Interviewer: The target is HmuV, a putative hemin ABC transporter ATP-binding protein from Gammaproteobacteria: MLELDNVSIKKGTKKILDHVTMAVSAGQVVVIIGPNGAGKSSALKAMTGDYKPDFGRVSLNNRPLKQFSFAELAQLRAVMSQSYEMNFPFSVHEVIEMGAFAFANQLSQYQHQAMFKEVTDLLDVSALLKRNFTHLSGGEQQRVQLARVLLQLFPALELVRERAAAAPYLLIDEPTASLDLFHQYQVMKVAKKMASKGAGVVVVLHDLSLAASFADVIYVMQQGRVVAQGAPAEVLQPDILQSVYQIRAHLHRPNHYFPHLQISTVV

The starting nanobody, numbered sequentially, is: QLQLVESGGGLVQAGGSLRLSCTASGSTDVMGWFRQGPGKEREFVASIGWSGRYPYYVDSVKGRFTISRDNAKNTLYLQMNSLKSEDTAVYYCAAFVWRGSKLEDHWGKGTRVTVSS

Folding the sequences together gives this model.
């Protein structure tokens, strides 16, 4: 389990997280939603260890996160942040290969090549491998970064399968931004697949219909606090949508279609 | 702290060759060479990932320069052939390491290469 327990964080004079409690278990897809500035990315950064809590605790598999080395964390979690600008002309192949470093010398060349092929096929980036990463569209860059973090995750999932090792975690900040509709669903299906293999998955999303389609548990954030949590049907209720998003809306779940949000007005 | 130490710079005649080395104090994900000529901004030269299999080069050095690495020695190399006066620069070794959600960059102090006509 990766857990925030009553976490508060200040940046300057602003409390960006205020007594936040949330958790993700092995095999679970957790989605964090909320308006801009609600603290979603800050909650994710608390889970990664990028932000240190002023109050509360962060734990990974019942161990305080601060006790882990970077090498230990690299084998137990893969992280895709919302933005990091690469100012250097790495090839796409090089960017993806960075994922393999956490398990350097623990994989045969055959295993590495098979995993590399699998992640590049899953994210539809095989045709991009020789390109300069900085020349890609924002959506192409996001798919390449997700391929990198999947290449880091795959050896950890193998250890879970072979040795009943501790579950790894996949932490993704807005992976569907700048993607067309096909790739948005493809990325979320990949996240669901990683959970089915035993990973705990946390995804920050803006799209409420994607959250409804793929989350096991949704956490709704507002003003640095968790204001609702539960299954999509329990959380995506008209009263919560109005109080948090200032919209009048209903979650519609038609047969043979993905769920979607029907918005009648803003309030 | 990851430390990078370059060596192998010097004075060479145009058309000549030089081999640069960079030894890292620990393991790295991607390593590369950058250079800064007189009155110019620092520019990318070449990079290579941990596997050693997929080097990448700026167009102006393709076919003349070869980047390689020896992970057992934590050492990066740049073989520079057919040197030109415009290759005159301070050459910097760089290493890039993911720490959580951040890509950290580490730099050597540089080694000077002077190509005389």
């Amino acid at each position: 389990m990766l857990e925030l327990d009553n976490v508060s964080i200040k940046k300057g004079t602003k409390k960006i997280l205020d007594h936040v409690t949330m958790a993700v278990s092995a095999g679970q897809v957790v989605v964090i939603i909320g308006p801009n500035g609600a603290g979603k990315s800050s909650a994710l950064k608390a889970m990664t260890g990028d932000y240190k809590p002023d109050f509360g605790r962060v734990s990974l598999n019942n161990r305080p996160l601060k006790q882990f080395s970077f090498a230990e964390l690299a084998q137990l979690r893969a992280v895709m942040s919302q933005s990091y600008e690469m100012n250097f002309p790495f090839s796409v192949h090089e960017v993806i290969e960075m994922g393999a470093f956490a398990f350097a010398n623990q994989l045969s060349q055959y295993q590495h090549q098979a995993m590399f092929k699998e992640v590049t096929d899953l994210l539809d980036v095989s045709a991009l491998l020789k390109r300069n990463f900085t020349h890609l569209s924002g959506g192409e860059q996001q798919r390449v970064q997700l391929a990198r973090v999947l290449l880091q995750l795959f050896p950890a999932l193998e250890l879970v399968r072979e040795r009943a090792a501790a579950a790894p975690y996949l932490l993704i900040d807005e992976p569907t931004a700048s993607l067309d509709l096909f790739h948005q669903y493809q990325v979320m299906k990949v996240a669901k697949k990683m959970a089915s293999k035993g990973a705990g998955v946390v995804v920050v999303l803006h799209d409420l219909s994607l959250a409804a389609s793929f989350a096991d548990v949704i956490y709704v954030m507002q003003q640095g606090r968790v204001v609702a949590q539960g299954a999509p049907a329990e959380v995506l209720q008209p009263d919560i949508l109005q109080s948090v998003y200032q919209i009048r809306a209903h979650l519609h779940r038609p047969n043979h279609y993905f769920p979607h949000l029907q918005i009648s007005t803003v309030v | 702290q990851l430390q990078l130490v370059e060596s192998g710079g010097g004075l060479v005649q145009a058309g000549g060759s030089l081999r640069l080395s960079c030894t890292a104090s620990g393991s790295t994900d991607v390593m590369g060479w950058f250079r800064q000529g007189p009155g110019k901004e620092r520019e990318f030269v070449a990079s290579i990932g941990w596997s050693g299999r997929y080097p990448y080069y700026v167009d102006s050095v393709k076919g003349r320069f070869t980047i390689s690495r020896d992970n057992a020695k934590n050492t990066l190399y740049l073989q520079m052939n057919s040197l030109k006066s415009e290759d005159t620069a301070v050459y910097y070794c760089a290493a890039f390491v993911w720490r959580g959600s951040k890509l950290e960059d580490h730099w050597g102090k540089g080694t000077r290469v002077t190509v005389s006509s």

Designer: All structures and outcomes here come from computational prediction, not from an assay.

Interviewer: Is W50I+W98A deleterious to binding of the target?

Designer: Yes, it is predicted to be highly deleterious. In the starting binder, Trp50 rests against target Phe101 and Ala104, and Trp98 against target Met98 and Arg148. With both rings gone, the binder cannot be placed reliably. Lost hydrophobic surface is a likely cause, though neither mutation is isolated.

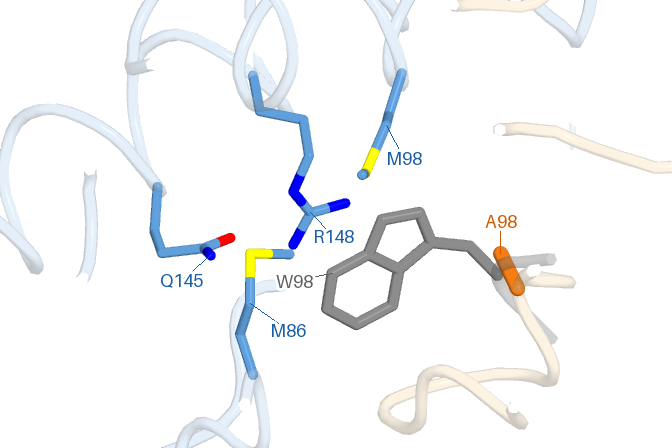
W98A near target Met98 and Arg148, with the old side chain gray, the new one orange and target residues blue. The close-ups each come from a single predicted structure, whose polar contacts are dashed; a bond that most other predictions lack is treated as absent in the text.

Interviewer: Does L103I sacrifice binding strength?

Designer: Yes, predicted strength is sacrificed. Binder Leu103 nestles against target Met86 and Met98, whereas the isoleucine candidate has no dependable pose. Branching nearer the backbone may fit those methionines poorly.

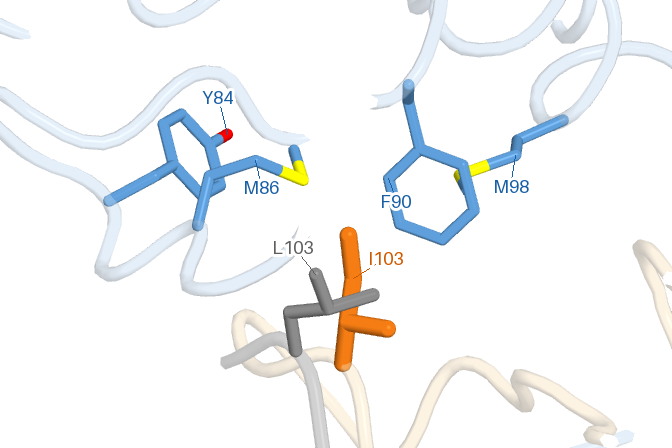
L103I beside target Met86 and Met98.

Interviewer: Does R53A+S101R give better affinity than the template, still the starting design?

Designer: No, poorer predicted affinity, with an uncertain pose. Binder Arg53 only grazes target Gln109 and Gln113, while Ser101 hydrogen-bonds to target Asp50. Arginine could pair with that aspartate but may be too bulky, and losing Arg53 may also matter.

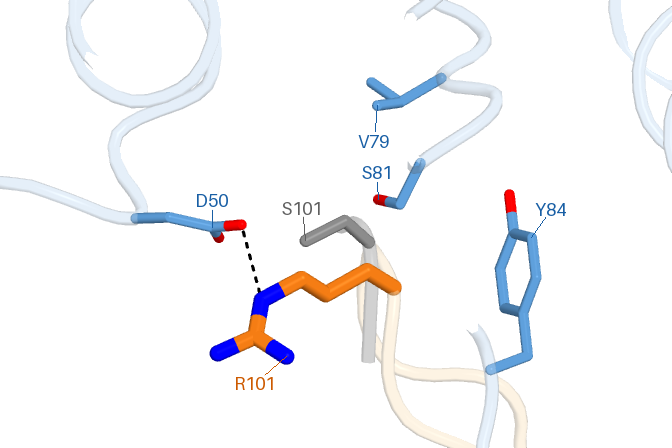
S101R near target Asp50, Val79, Ser81 and Tyr84.

Interviewer: Does S51D+Y56V undermine what the template does well?

Designer: No, it is predicted to build on it, and becomes the template. Binder Ser51 hardly reaches target Glu97; Asp51 hydrogen-bonds to target His93, despite Glu97's nearby negative charge. Binder position 56 trades packing on target Pro89 for Ser91, and binder Ser27 leaves target Phe101. Either mutation could supply the gain.

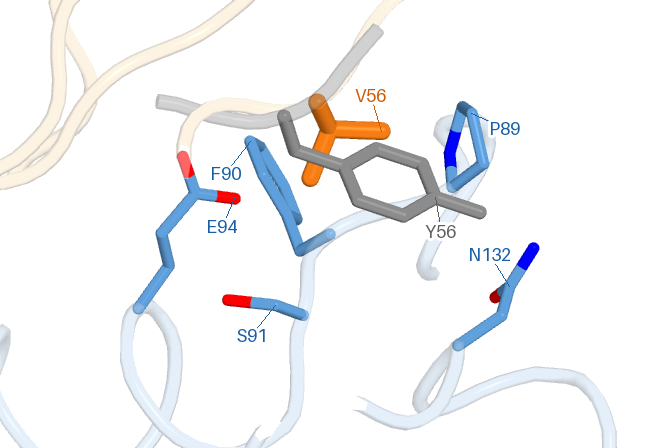
Y56V near target Pro89 and Ser91.

Interviewer: Does V56S+L103V bind less or more avidly than this template?

Designer: Less avidly, by prediction, and without a trustworthy pose. Binder Val56 sits against target Ser91, and Leu103 against target Met86 and Met98. Both replacements offer less nonpolar surface, which may loosen that packing.

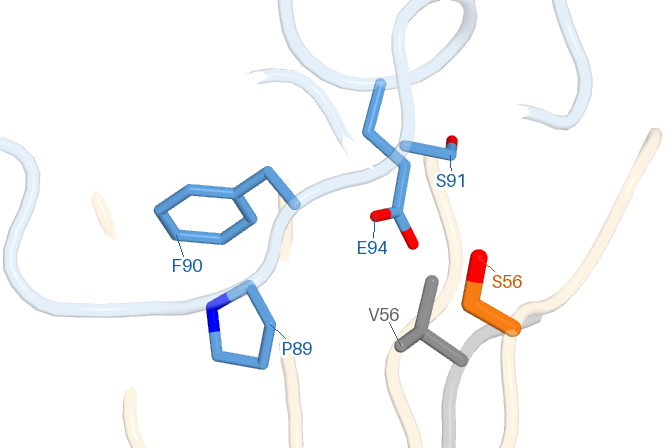
V56S near target Ser91 and Glu94.

Interviewer: Is Y54F deleterious to binding?

Designer: Yes, deleterious as modelled. Binder Tyr54 lies against target His93 and Lys130. Phe54 keeps no consistent contact, and binder Ser47 loses target Phe90. In this template, the hydroxyl may help position the ring.

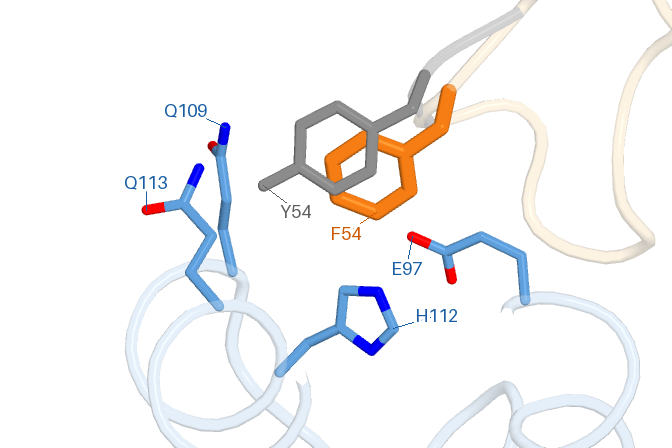
Y54F, with the old binder overlaid on the new pose, near target Glu97, Gln109, His112 and Gln113.

Interviewer: Does D29Y sacrifice binding strength?

Designer: No, predicted strength improves, and this becomes the template. Binder Asp29 contacts target Glu97, Met98 and Phe101 and hydrogen-bonds to Met98's backbone, but puts one acid beside another. Tyr29 covers target Glu97, Ala100, Phe101 and Ala104, plausibly replacing repulsion with packing. Binder Trp50 and Asp51 gain backbone hydrogen bonds to Glu97, and Trp50 reaches target Gln109, although binder Ser47 loses target Phe90.

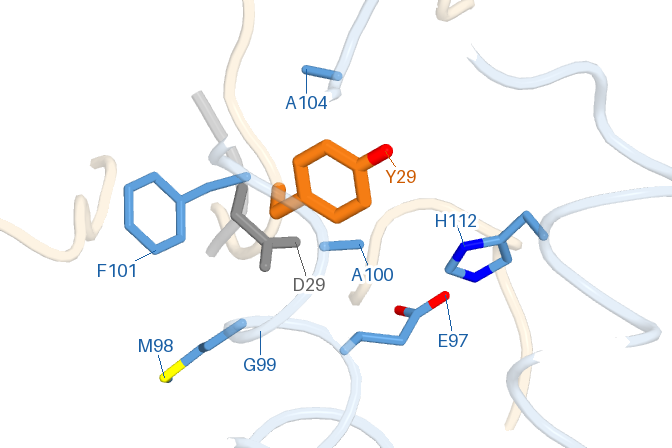
D29Y among target Glu97, Ala100, Phe101 and Ala104.

Interviewer: Does S27L+S47H give better affinity than the template has?

Designer: No, far poorer predicted affinity. Binder position 27 exchanges a hydrogen bond to target Asn105 for packing against Ala104. Binder His47 keeps serine's bond to target Glu94, adds one to Pro89's backbone and presses against Phe90 and Glu94. Meanwhile, binder Arg53 loses its backbone bond to target His93. These exchanges do not readily explain so large a drop.

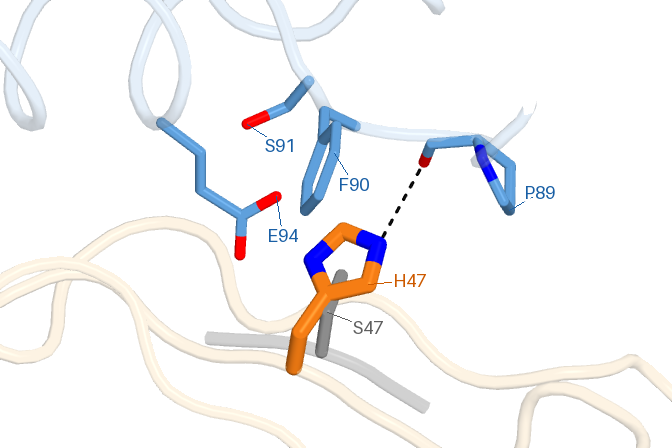
S47H beside target Pro89, Phe90 and Glu94.

Interviewer: Does S27Y+Y54F undermine the template?

Designer: No, the prediction says it builds on it, and both mutations carry forward. Binder Tyr27 lies across target Ala104 and Asn105, replacing serine's hydrogen bond. Binder Phe54 now retains tyrosine's contacts with target His93, Leu129 and Lys130, though binder Arg53 loses its packing and backbone bond with His93. Y54F alone fares worse in an earlier template, so its effect may depend on context, or Tyr27 may outweigh it.

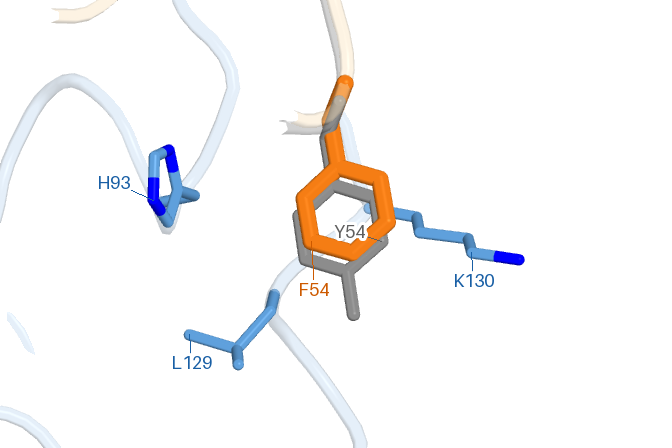
Y54F beside target His93, Leu129 and Lys130.

Interviewer: Does the D51E candidate bind less or more avidly?

Designer: Less avidly, as computed. Binder Glu51 keeps aspartate's hydrogen bond to target His93, its backbone bond to Glu97 and the like-charge proximity, while adding packing against target His93, His112 and Gln113. Perhaps the longer, more flexible acid costs more to hold in place.

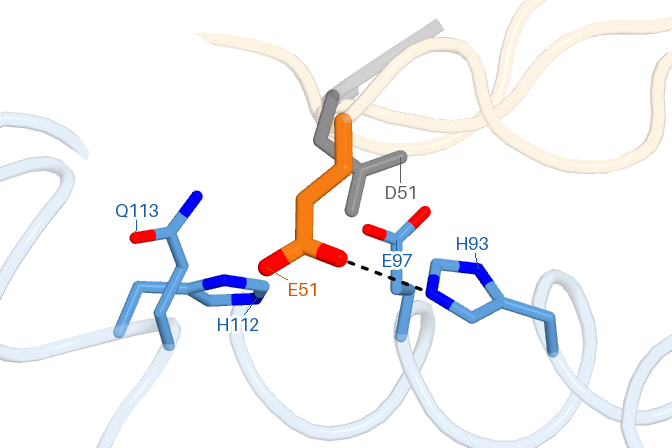
D51E among target His93, Glu97, His112 and Gln113.

Interviewer: Is R53D deleterious to binding?

Designer: Yes, strongly so in the prediction. Binder Arg53 merely brushes target His93, and Asp53 actually packs against it, so contacts do not explain the loss. Reversing the charge may be unfavorable in a loop that already carries Asp51 and faces target Glu94 and Glu97.

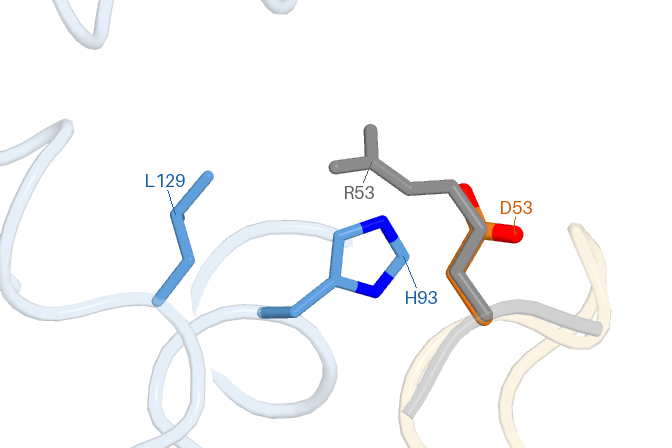
R53D near target His93 and Leu129.

Interviewer: Does Y27F+D51T sacrifice binding strength?

Designer: Yes, expected strength falls. Binder Phe27 keeps target Ala104 but loses Asn105. Binder Thr51 hydrogen-bonds to target Glu97 and removes the like charge, yet only leans on His93 instead of bonding to it. Either lost interaction could be responsible.

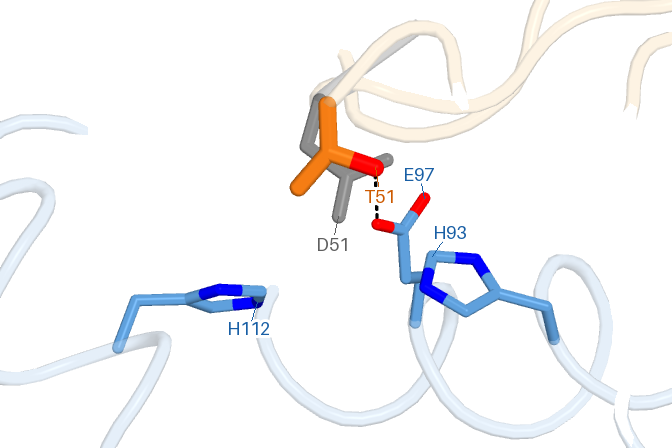
D51T near target His93, Glu97 and His112.

Interviewer: Does F54Y+V56Y give better affinity than the template has?

Designer: No, much poorer modelled affinity. Either ring at binder position 54 meets target His93, Leu129 and Lys130. Binder Tyr56 hydrogen-bonds to target Asn132 in place of valine's packing against Ser91. That hints at a preference for a compact residue at 56, but the mutations are not separated.

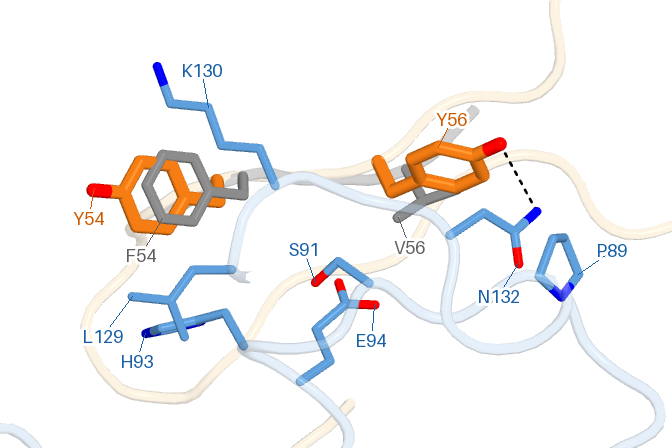
F54Y+V56Y near target Ser91, His93, Leu129, Lys130 and Asn132.

Interviewer: Does R53S undermine what the template does well?

Designer: Yes, it is predicted to undermine it severely. Binder Ser53, like arginine, only skims target His93, so contacts again give no explanation. Since both neutral and acidic replacements suffer, arginine's positive charge or its influence on loop shape may matter.

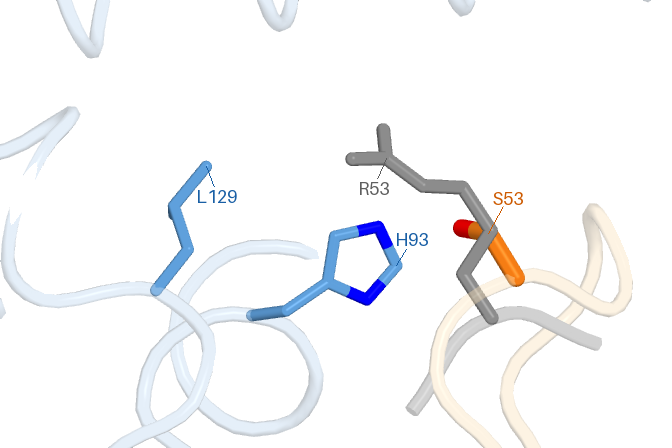
R53S near target His93 and Leu129.

Interviewer: Does Y27S+R53D bind less or more avidly than the template?

Designer: Far less avidly, by prediction. Binder Ser27 gives up tyrosine's packing against target Ala104 and Asn105, scarcely reaching the latter, while binder position 53 stays at the edge of target His93. R53D alone already causes a large drop, so the share due to Y27S is unclear.

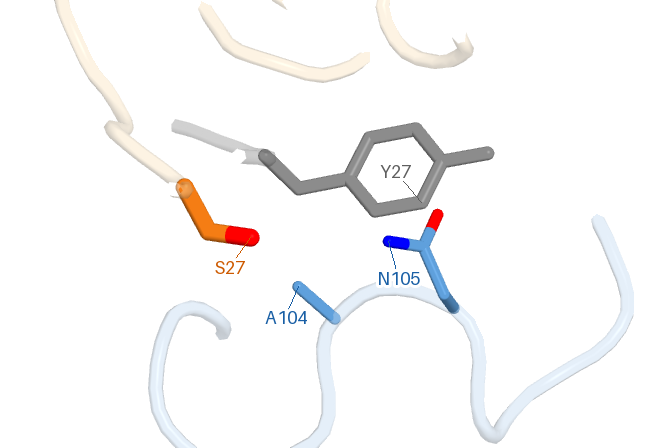
Y27S beside target Ala104 and Asn105.

Interviewer: Which design comes out best overall?

Designer: The one carrying S27Y+D29Y+S51D+Y54F+Y56V. It is predicted to be far better than the start, with moderate confidence in its interface: QLQLVESGGGLVQAGGSLRLSCTASGYTYVMGWFRQGPGKEREFVASIGWDGRFPVYVDSVKGRFTISRDNAKNTLYLQMNSLKSEDTAVYYCAAFVWRGSKLEDHWGKGTRVTVSS

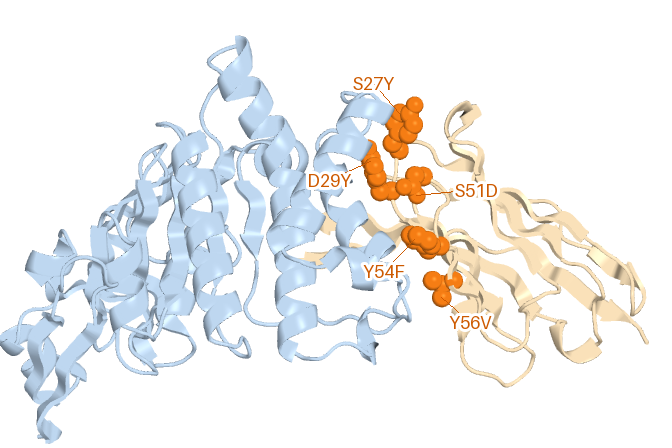
The final complex, with the target pale blue, the binder pale orange and side chains that differ from the start as orange spheres.

Interviewer: What does this target want from a binder?

Designer: The predictions favor aromatic cover over the target surface from Glu97 to Asn105, supplied by binder Tyr27, Tyr29, Trp50 and Trp98. Tyrosine in place of the acid at 29 has the clearest support. They also favor binder Leu103 against target Met86 and Met98. Binder Phe34, Phe44 and Phe96 cover target Phe88 through Phe90, though no mutation tests them.

Among polar contacts, the favored design has short side chains: binder Ser47 bonding to target Glu94, Asp51 to target His93, and Ser101 to target Asp50. It also has a ring at binder position 54 against target His93, Leu129 and Lys130, a compact Val56 against target Ser91, and Arg53 despite its scant contact.

The predictions argue against replacing binder Arg53, lengthening Asp51 or changing Leu103's branching. From paired mutations, they also caution against removing both tryptophans or enlarging Ser47. On this surface, extra contacts alone do not ensure better predicted binding.